# Fitting a helical minibinder to S-adenosylmethionine decarboxylase proenzyme

This site on S-adenosylmethionine decarboxylase proenzyme poses a problem of mixed chemistry. Its strands interleave hydrophobic side chains with histidines and charged groups, and the surrounding loops expose backbone that can accept or donate hydrogen bonds. An 85-residue helical binder has to accommodate all of these. Every structure and binding effect here is computed and would need testing at the bench.

Target sequence: MNALGKHLILELKDCDAILLDNLDFIRESMLHAASSTGATVIGDTFHKFSPQGVTGVVAIAESHLCIHTWPEYEYAAADIFTCGESFDPNDAADEIIERLKSKTPSKTELIRGILPHLTEIPTY

Starting binder: GKLSPERRRSLKNFLRFAFFEYNAAGGNEDRKRMILALILLFIRIMFPDMPLDFSEENSLEELREVFREALKNPELREIVEEVLS

This is the structural model for those sequences.
């Protein structure tokens, strides 16, 4: 059975709220997690939202990493997705968990690639 | 001449799973809004000159309109068609 990709969903609980609200720290952490684990980074965009919180995505050759933070809940949600076999998203996930200092991380792996016939896209 | 092969592959791989996730969300409008916002953010990375005006606070229908306008770009439309084929 050939899968199209691996999707890791991270629930990062009990993080440091100051770090979660630091746009530059979050951006650097996500870029480092991608690059240090072998992904080829293509680009990124990160935004700080009022009154607090950071949202961003890192585009990699194999697909993406993204994150949303809620400093008010000491919580972040991250997604790591890859279609390649040369990059193991678990390594990037472990780096993100360590850098954001989540004391109660949760990681759920989904294997994607058993696709039904797709009949809906966001414009229809 | 627009996207490098690497950027094109990255976008194509992202859209394959983003469209899958969008369909899998079913009737979960909030999840669909999140997925579509991520699609538009990814398109902004790949097509930095494309004017995309949206936020995570936009309704699902408003985000659909932004994506529909983005699809007027022929390179993006071609990639989307390849993902769906």
């Amino acid at each position: 059975m050939n899968a199209l990709g691996k999707h890791l969903i991270l629930e990062l609980k009990d993080c440091d709220a100051i770090l979660l609200d630091n746009l530059d720290f979050i951006r650097e952490s996500m870029l480092h997690a991608a690059s240090s684990t072998g992904a080829t980074v293509i680009g990124d965009t990160f935004h700080k939202f009022s009154p607090q919180g950071v949202t961003g995505v890192v585009a990699i050759a194999e697909s993406h990493l993204c994150i949303h933070t809620w400093p008010e809940y000491e919580y972040a949600a991250a997604d790591i997705f890859t279609c390649g076999e040369s990059f193991d998203p678990n390594d990037a996930a472990d780096e993100i968990i360590e850098r954001l200092k989540s004391k109660t991380p949760s990681k759920t792996e989904l294997i994607r690639g058993i696709l039904p016939h797709l009949t809906e896209i966001p414009t229809y | 001449g627009k996207l490098s092969p690497e950027r094109r592959r990255s976008l194509k791989n992202f859209l394959r799973f983003a469209f899958f996730e969008y369909n899998a969300a079913g009737g979960n409008e909030d999840r669909k809004r999140m997925i579509l916002a991520l699609i538009l953010l990814f398109i902004r990375i790949m097509f930095p000159d494309m004017p995309l005006d949206f936020s995570e606070e936009n309704s699902l229908e408003e985000l659909r309109e932004v994506f529909r306008e983005a699809l007027k770009n022929p390179e993006l439309r071609e990639i989307v068609e390849e993902v769906l084929s």

The binder's first two helices lie across the target's strands, while parts of all four meet a loop near its C-terminus. Each variant is made from, and compared with, the best design so far.

## Phe17His

Phe17His, in helix 1, scores about level with the starting design. The ring exchanges contact with target Phe81 for contact with His7 and His64, and binder Arg64 loses a hydrogen bond to the backbone of target Pro122. The edit is not kept.

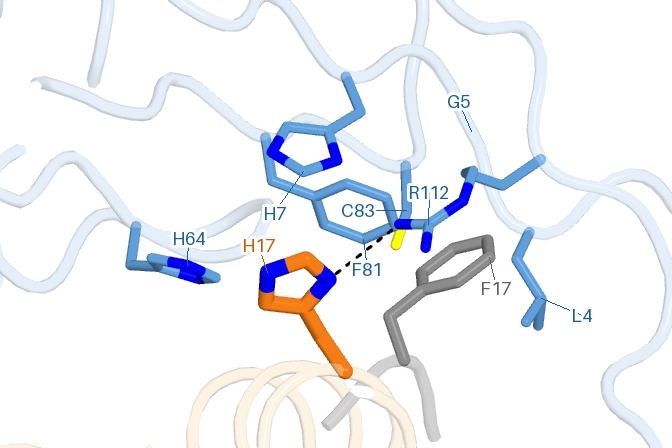
Phe17His near target His7, His64 and Phe81, with the old side chain gray, the new one orange and target residues blue. Here and below, any dashes link polar atoms that lie close in one sampled model; a bond that most other predictions lack is treated as absent in the text.

## Phe17His and Ala37Phe

Pairing Phe17His with Ala37Phe makes the modelled interaction stronger. In helix 2, Ala37 has no stable partner, whereas Phe37 reaches target His47 and Phe49. Binder Glu56 also gains a hydrogen bond to His47. Since His17 alone is neutral, the new aromatic packing probably supplies the gain. Both edits are carried forward.

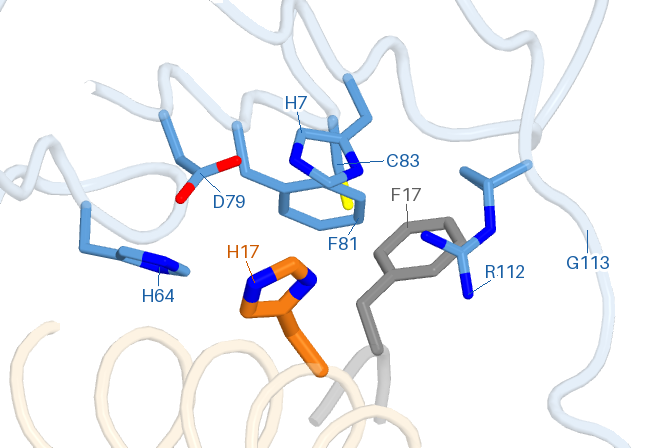
The Phe17His edit beside target His7, His64, Phe81 and Arg112.

## Arg9Gln and Ile39Val

With Arg9Gln in helix 1 and Ile39Val in helix 2, the variant is far inferior by the score, and no reliable bound arrangement emerges. The original residues only graze target Ala61 and Pro122, respectively. Such light contacts do not explain the loss, and neither edit can be singled out.

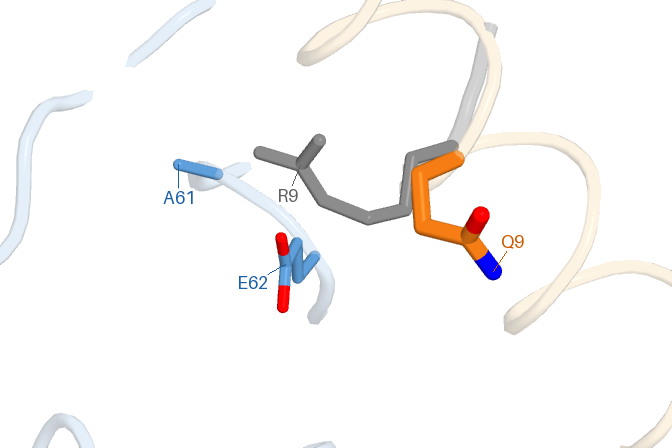
Arg9Gln near target Ala61 and Glu62.

## Glu21Asp

The predicted effect of Glu21Asp, in helix 1, is negative. Glu21 only brushes target His7 in the best design so far, and the shorter aspartate has no lasting partner. Binder Asn13 also loses its hold on target Glu62 and Ser63, suggesting that the helix sits differently.

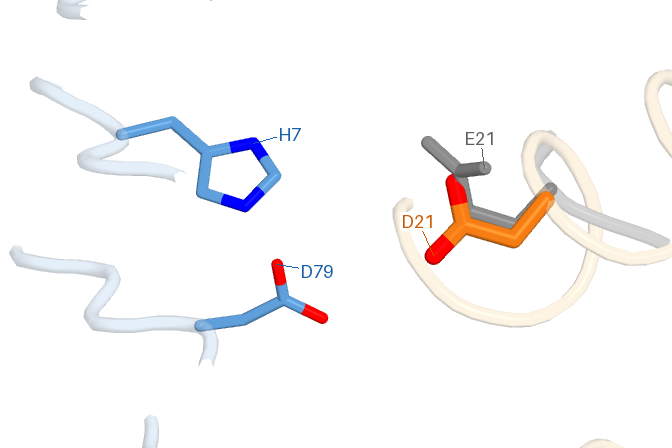
Glu21Asp with target His7 and Asp79.

## Glu21Thr

Glu21Thr scores far below the best design so far, and the binder can no longer be placed with confidence. Losing a faint touch on target His7 hardly accounts for that. Threonine and aspartate are both shorter than glutamate and less inclined to form helix, so reach or helix stability may matter here.

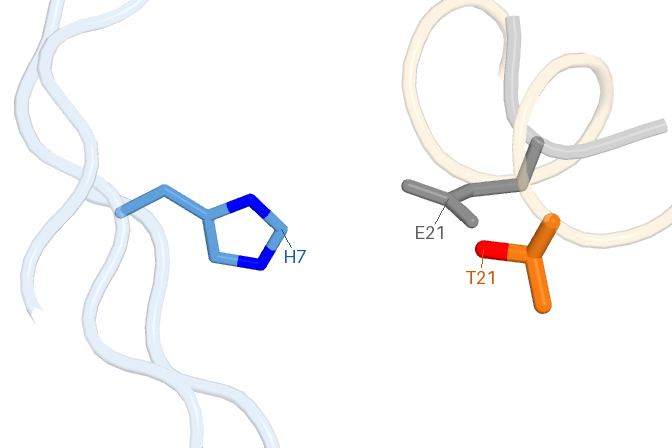
Glu21Thr beside target His7.

## Arg16Glu and Leu84Trp

The modelled interaction gets weaker with Arg16Glu and Leu84Trp together. In helix 1, Glu16 grazes target Leu115, where the arginine has no steady contact. In helix 4, Trp84 keeps the leucine's partners, target Leu118 and Ile121, and adds Thr119 and Glu120. The wider contact does not rescue the pair, though either the charge reversal or the bulk could be responsible.

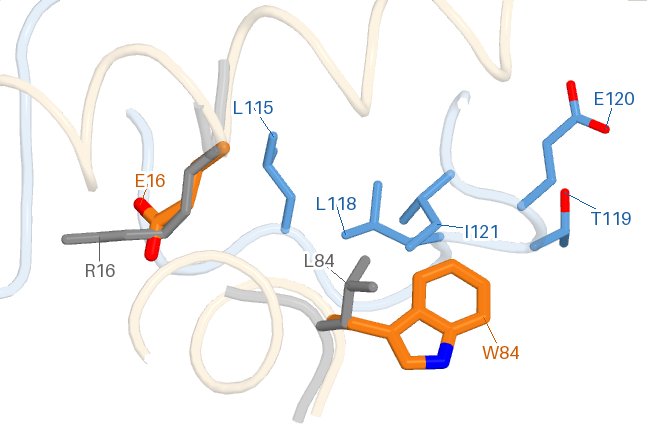
Leu84Trp and Arg16Glu with target Leu115 and Leu118 through Ile121.

## Leu41Met

Leu41Met, in helix 2, is superior by the score. Leucine rests against target Thr45, while methionine also reaches Phe46, His47 and Thr55. Its longer, unbranched chain probably follows the surface of the strands more closely. Met41 joins the best design so far.

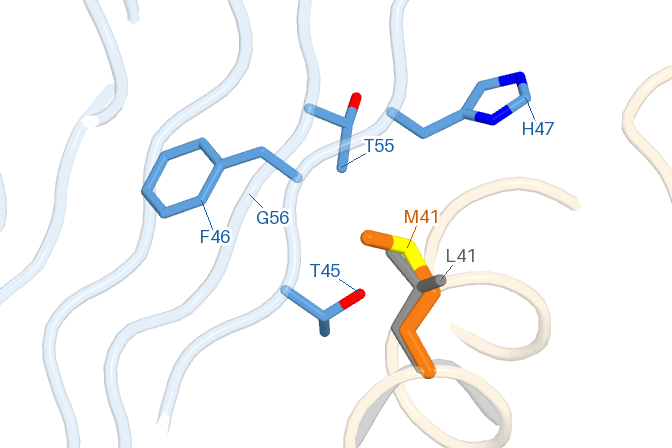
Leu41Met among target Thr45, Phe46, His47 and Thr55.

## Phe37Leu

Phe37Leu has a strongly negative predicted effect. Leucine retains target Phe49 but loses His47, and binder Glu56 and Arg64 lose hydrogen bonds to the backbones of target Ser50 and Tyr124, respectively. Hydrophobicity alone seems insufficient: of alanine, leucine and phenylalanine, only the aromatic ring spans both His47 and Phe49.

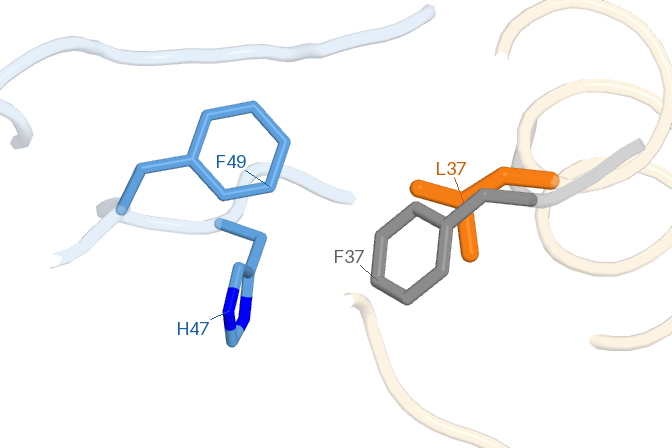
Phe37Leu facing target His47 and Phe49.

## Glu6Arg and His17Phe

Combining Glu6Arg and His17Phe, both in helix 1, makes the modelled interaction much weaker. Arg6 adds target Thr40 to the glutamate's contacts with Ile42 and Ala61, and Phe17 adds target Phe81 to His7 and His64. These gains do not explain the result. The earlier neutral exchange at position 17 casts suspicion on Arg6, without isolating it.

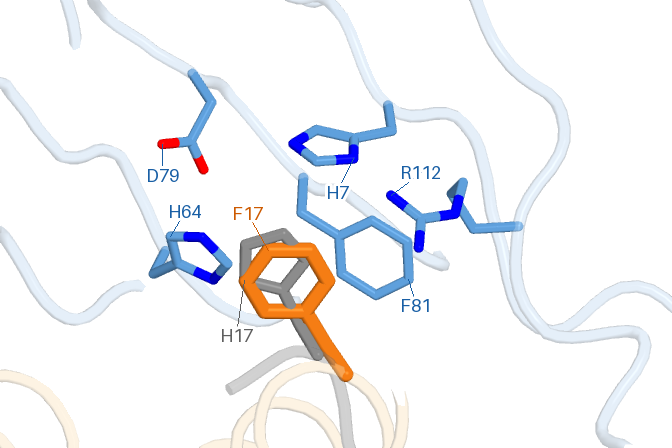
His17Phe near target His7, His64 and Phe81.

## Glu56Asn

Glu56Asn, in a binder loop, falls far below the best design so far by the score. Glutamate hydrogen-bonds to target His47 and the backbone of Ser50 while lying against Phe49. Asparagine touches His47 and Phe49 but makes neither bond, plausibly because it is shorter and uncharged. Binder Met34 also shifts from target Phe49 to Trp70.

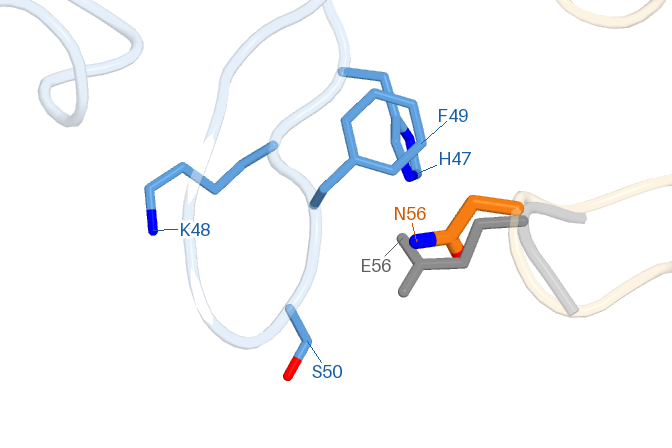
Glu56Asn alongside target His47, Phe49 and Ser50.

## Glu6Arg and Met41Gln

The predicted effect of Glu6Arg with Met41Gln is strongly negative. Arg6 leaves target Ile42 and Ala61 for a salt bridge and a backbone hydrogen bond with Glu62. Gln41 hydrogen-bonds to target His47 but gives up Phe46 and Thr55, and binder Glu56 loses its own bond to that histidine. The new polar contacts may come at the expense of better ones, although the cost cannot be divided between the edits.

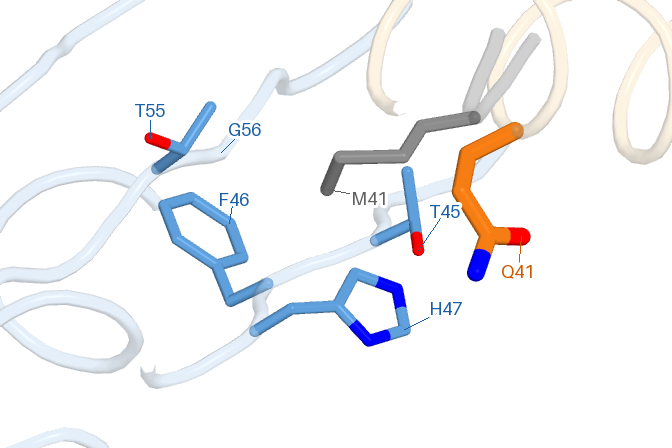
Met41Gln with target Thr45, Phe46, His47 and Thr55.

## Asn23Asp and Met41Leu

Asn23Asp together with Met41Leu is markedly inferior by the score. In helix 1, Asn23 hydrogen-bonds to target Thr119 and the backbone of Glu120. Aspartate loses both bonds and places a negative charge near Glu120, which should be repulsive. Meanwhile, Leu41 retains only target Thr45 from the methionine's patch. Both changes could contribute.

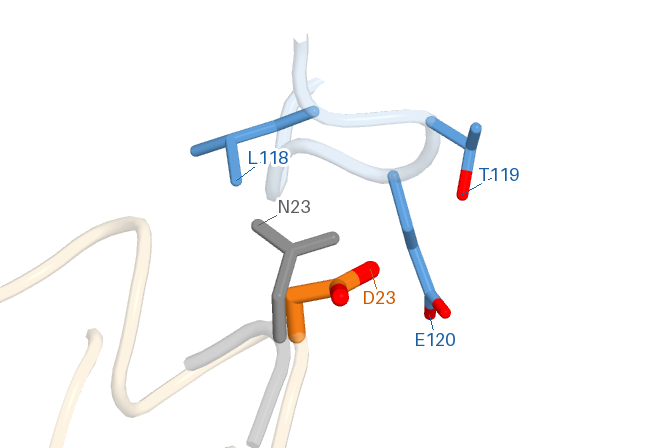
Asn23Asp next to target Thr119 and Glu120.

## Glu6Asp

With Glu6Asp, the modelled interaction gets stronger. The shorter side chain keeps target Ala61 and releases Ile42, while binder Arg64 loses contact with target Thr123. Nothing in these contacts explains the gain, though withdrawing a carboxylate from a hydrophobic isoleucine might help. Asp6 is carried forward.

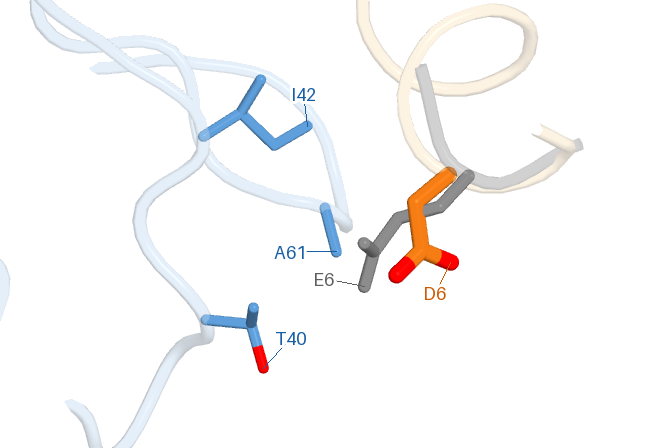
Glu6Asp near target Thr40, Ile42 and Ala61.

## Ser10Val

Ser10Val, in helix 1, scores far below the best design so far. Serine hydrogen-bonds to the backbones of target Ile60 and Ser63, whereas valine merely rests against Ala61 and Ser63. Binder Asp6 and Asn13 also lose contacts with this loop. A small hydroxyl-bearing side chain appears to seat the helix in a way that a branched hydrocarbon cannot.

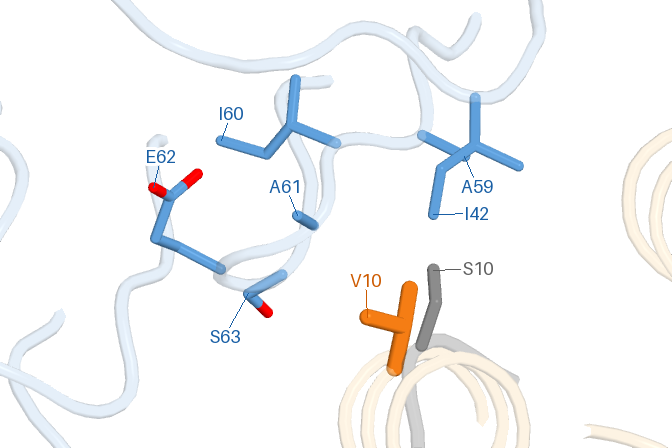
Ser10Val beside the target segment from Ile60 to Ser63.

## Met41Leu

On its own, Met41Leu has a negative predicted effect. Contact again shrinks to target Thr45, supporting the idea that methionine's reach matters. The loss is smaller than when Asn23Asp accompanies it, which suggests that Asp23 carries its own cost, although the two backgrounds differ at position 6.

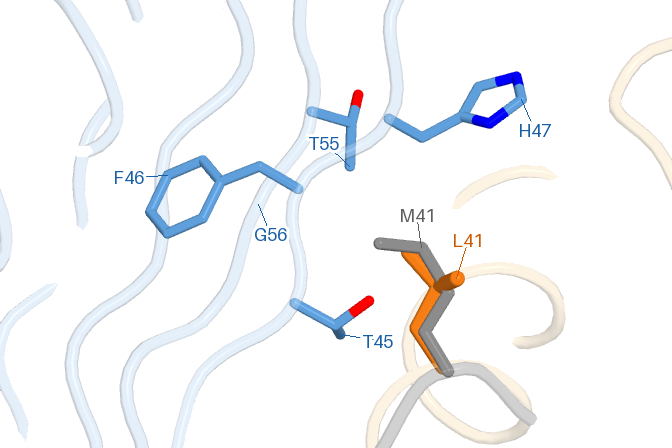
Met41Leu against target Thr45, Phe46, His47 and Thr55.

## Arg64Lys

Arg64Lys, in helix 3, leaves the modelled interaction essentially unchanged. Arginine lies against target Pro122, and lysine finds no consistent partner. That contact appears dispensable, at least when the charge is preserved. Arg64 stays.

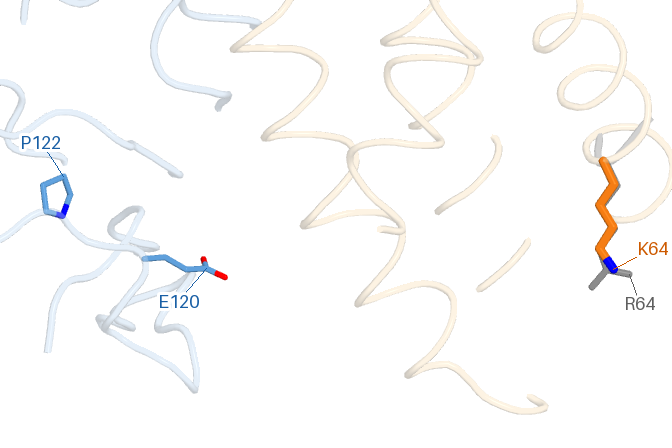
Arg64Lys near target Glu120 and Pro122.

## Arg44Lys

Arg44Lys, in helix 2, scores on a par with the best design so far. Neither side chain makes lasting contact with the target, so a neutral result fits this conservative exchange. It is not adopted.

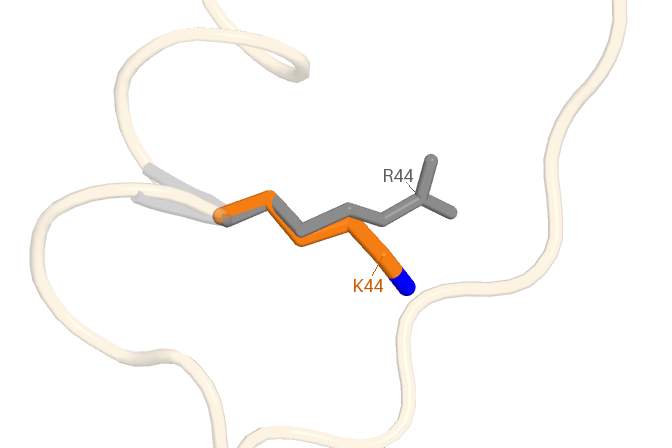
Arg44Lys, with no target residue close enough to be drawn.

## Leu38Glu

Leu38Glu, in helix 2, is inferior by the score. Leucine covers target Val57 and Cys66, and glutamate abandons them to hydrogen-bond with His68. Binder Arg7 and His17 also gain hydrogen bonds, to the backbone of target Ile42 and to Arg112, respectively. These probably fail to repay the lost hydrophobic packing and the cost of stripping water from a carboxylate.

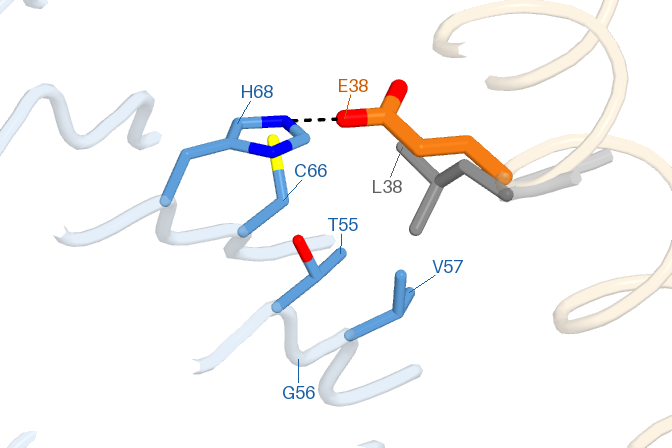
Leu38Glu among target Val57, Cys66 and His68.

## What the target asks of a binder

The best design overall carries Glu6Asp, Phe17His, Ala37Phe and Leu41Met. It scores far above the start, and its predicted interface is confident.

Final binder: GKLSPDRRRSLKNFLRHAFFEYNAAGGNEDRKRMILFLILMFIRIMFPDMPLDFSEENSLEELREVFREALKNPELREIVEEVLS

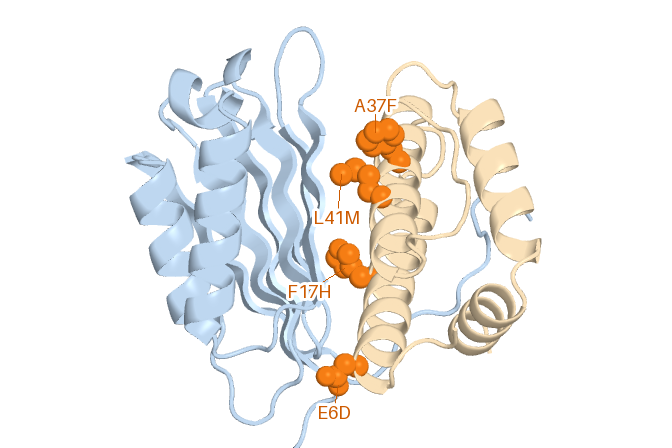
The final complex, with the target pale blue, the binder pale orange and side chains that differ from the start as orange spheres.

On the strands, the predictions favor well-fitted nonpolar side chains from helix 2: an aromatic ring at 37 across target His47 and Phe49, methionine at 41 reaching from Thr45 to Thr55, and leucine at 38 over Val57 and Cys66. Binder Phe42 and Ile45 extend this surface, and Phe19, Tyr22 and Phe67 meet target Pro122, though none of these five is varied.

Around that packing, the predictions favor particular polar partners: serine at 10 for the backbone of target Ile60 and Ser63, glutamate at 56 for His47 and Ser50, and probably a neutral amide at 23 beside Glu120. They also prefer aspartate at 6 and glutamate at 21, for less evident reasons. Position 17 accepts histidine or phenylalanine in the starting design, and positions 44 and 64 tolerate lysine.

The modelled results argue against shortening residues 21, 37, 41 or 56, replacing the hydroxyl at 10 with a hydrophobic group, or putting a carboxylate at 38. Acid at 23 and arginine at 6 are also suspect, although both appear only in paired edits. Extra contacts alone are a poor guide, since several variants add them and still have weaker predicted binding.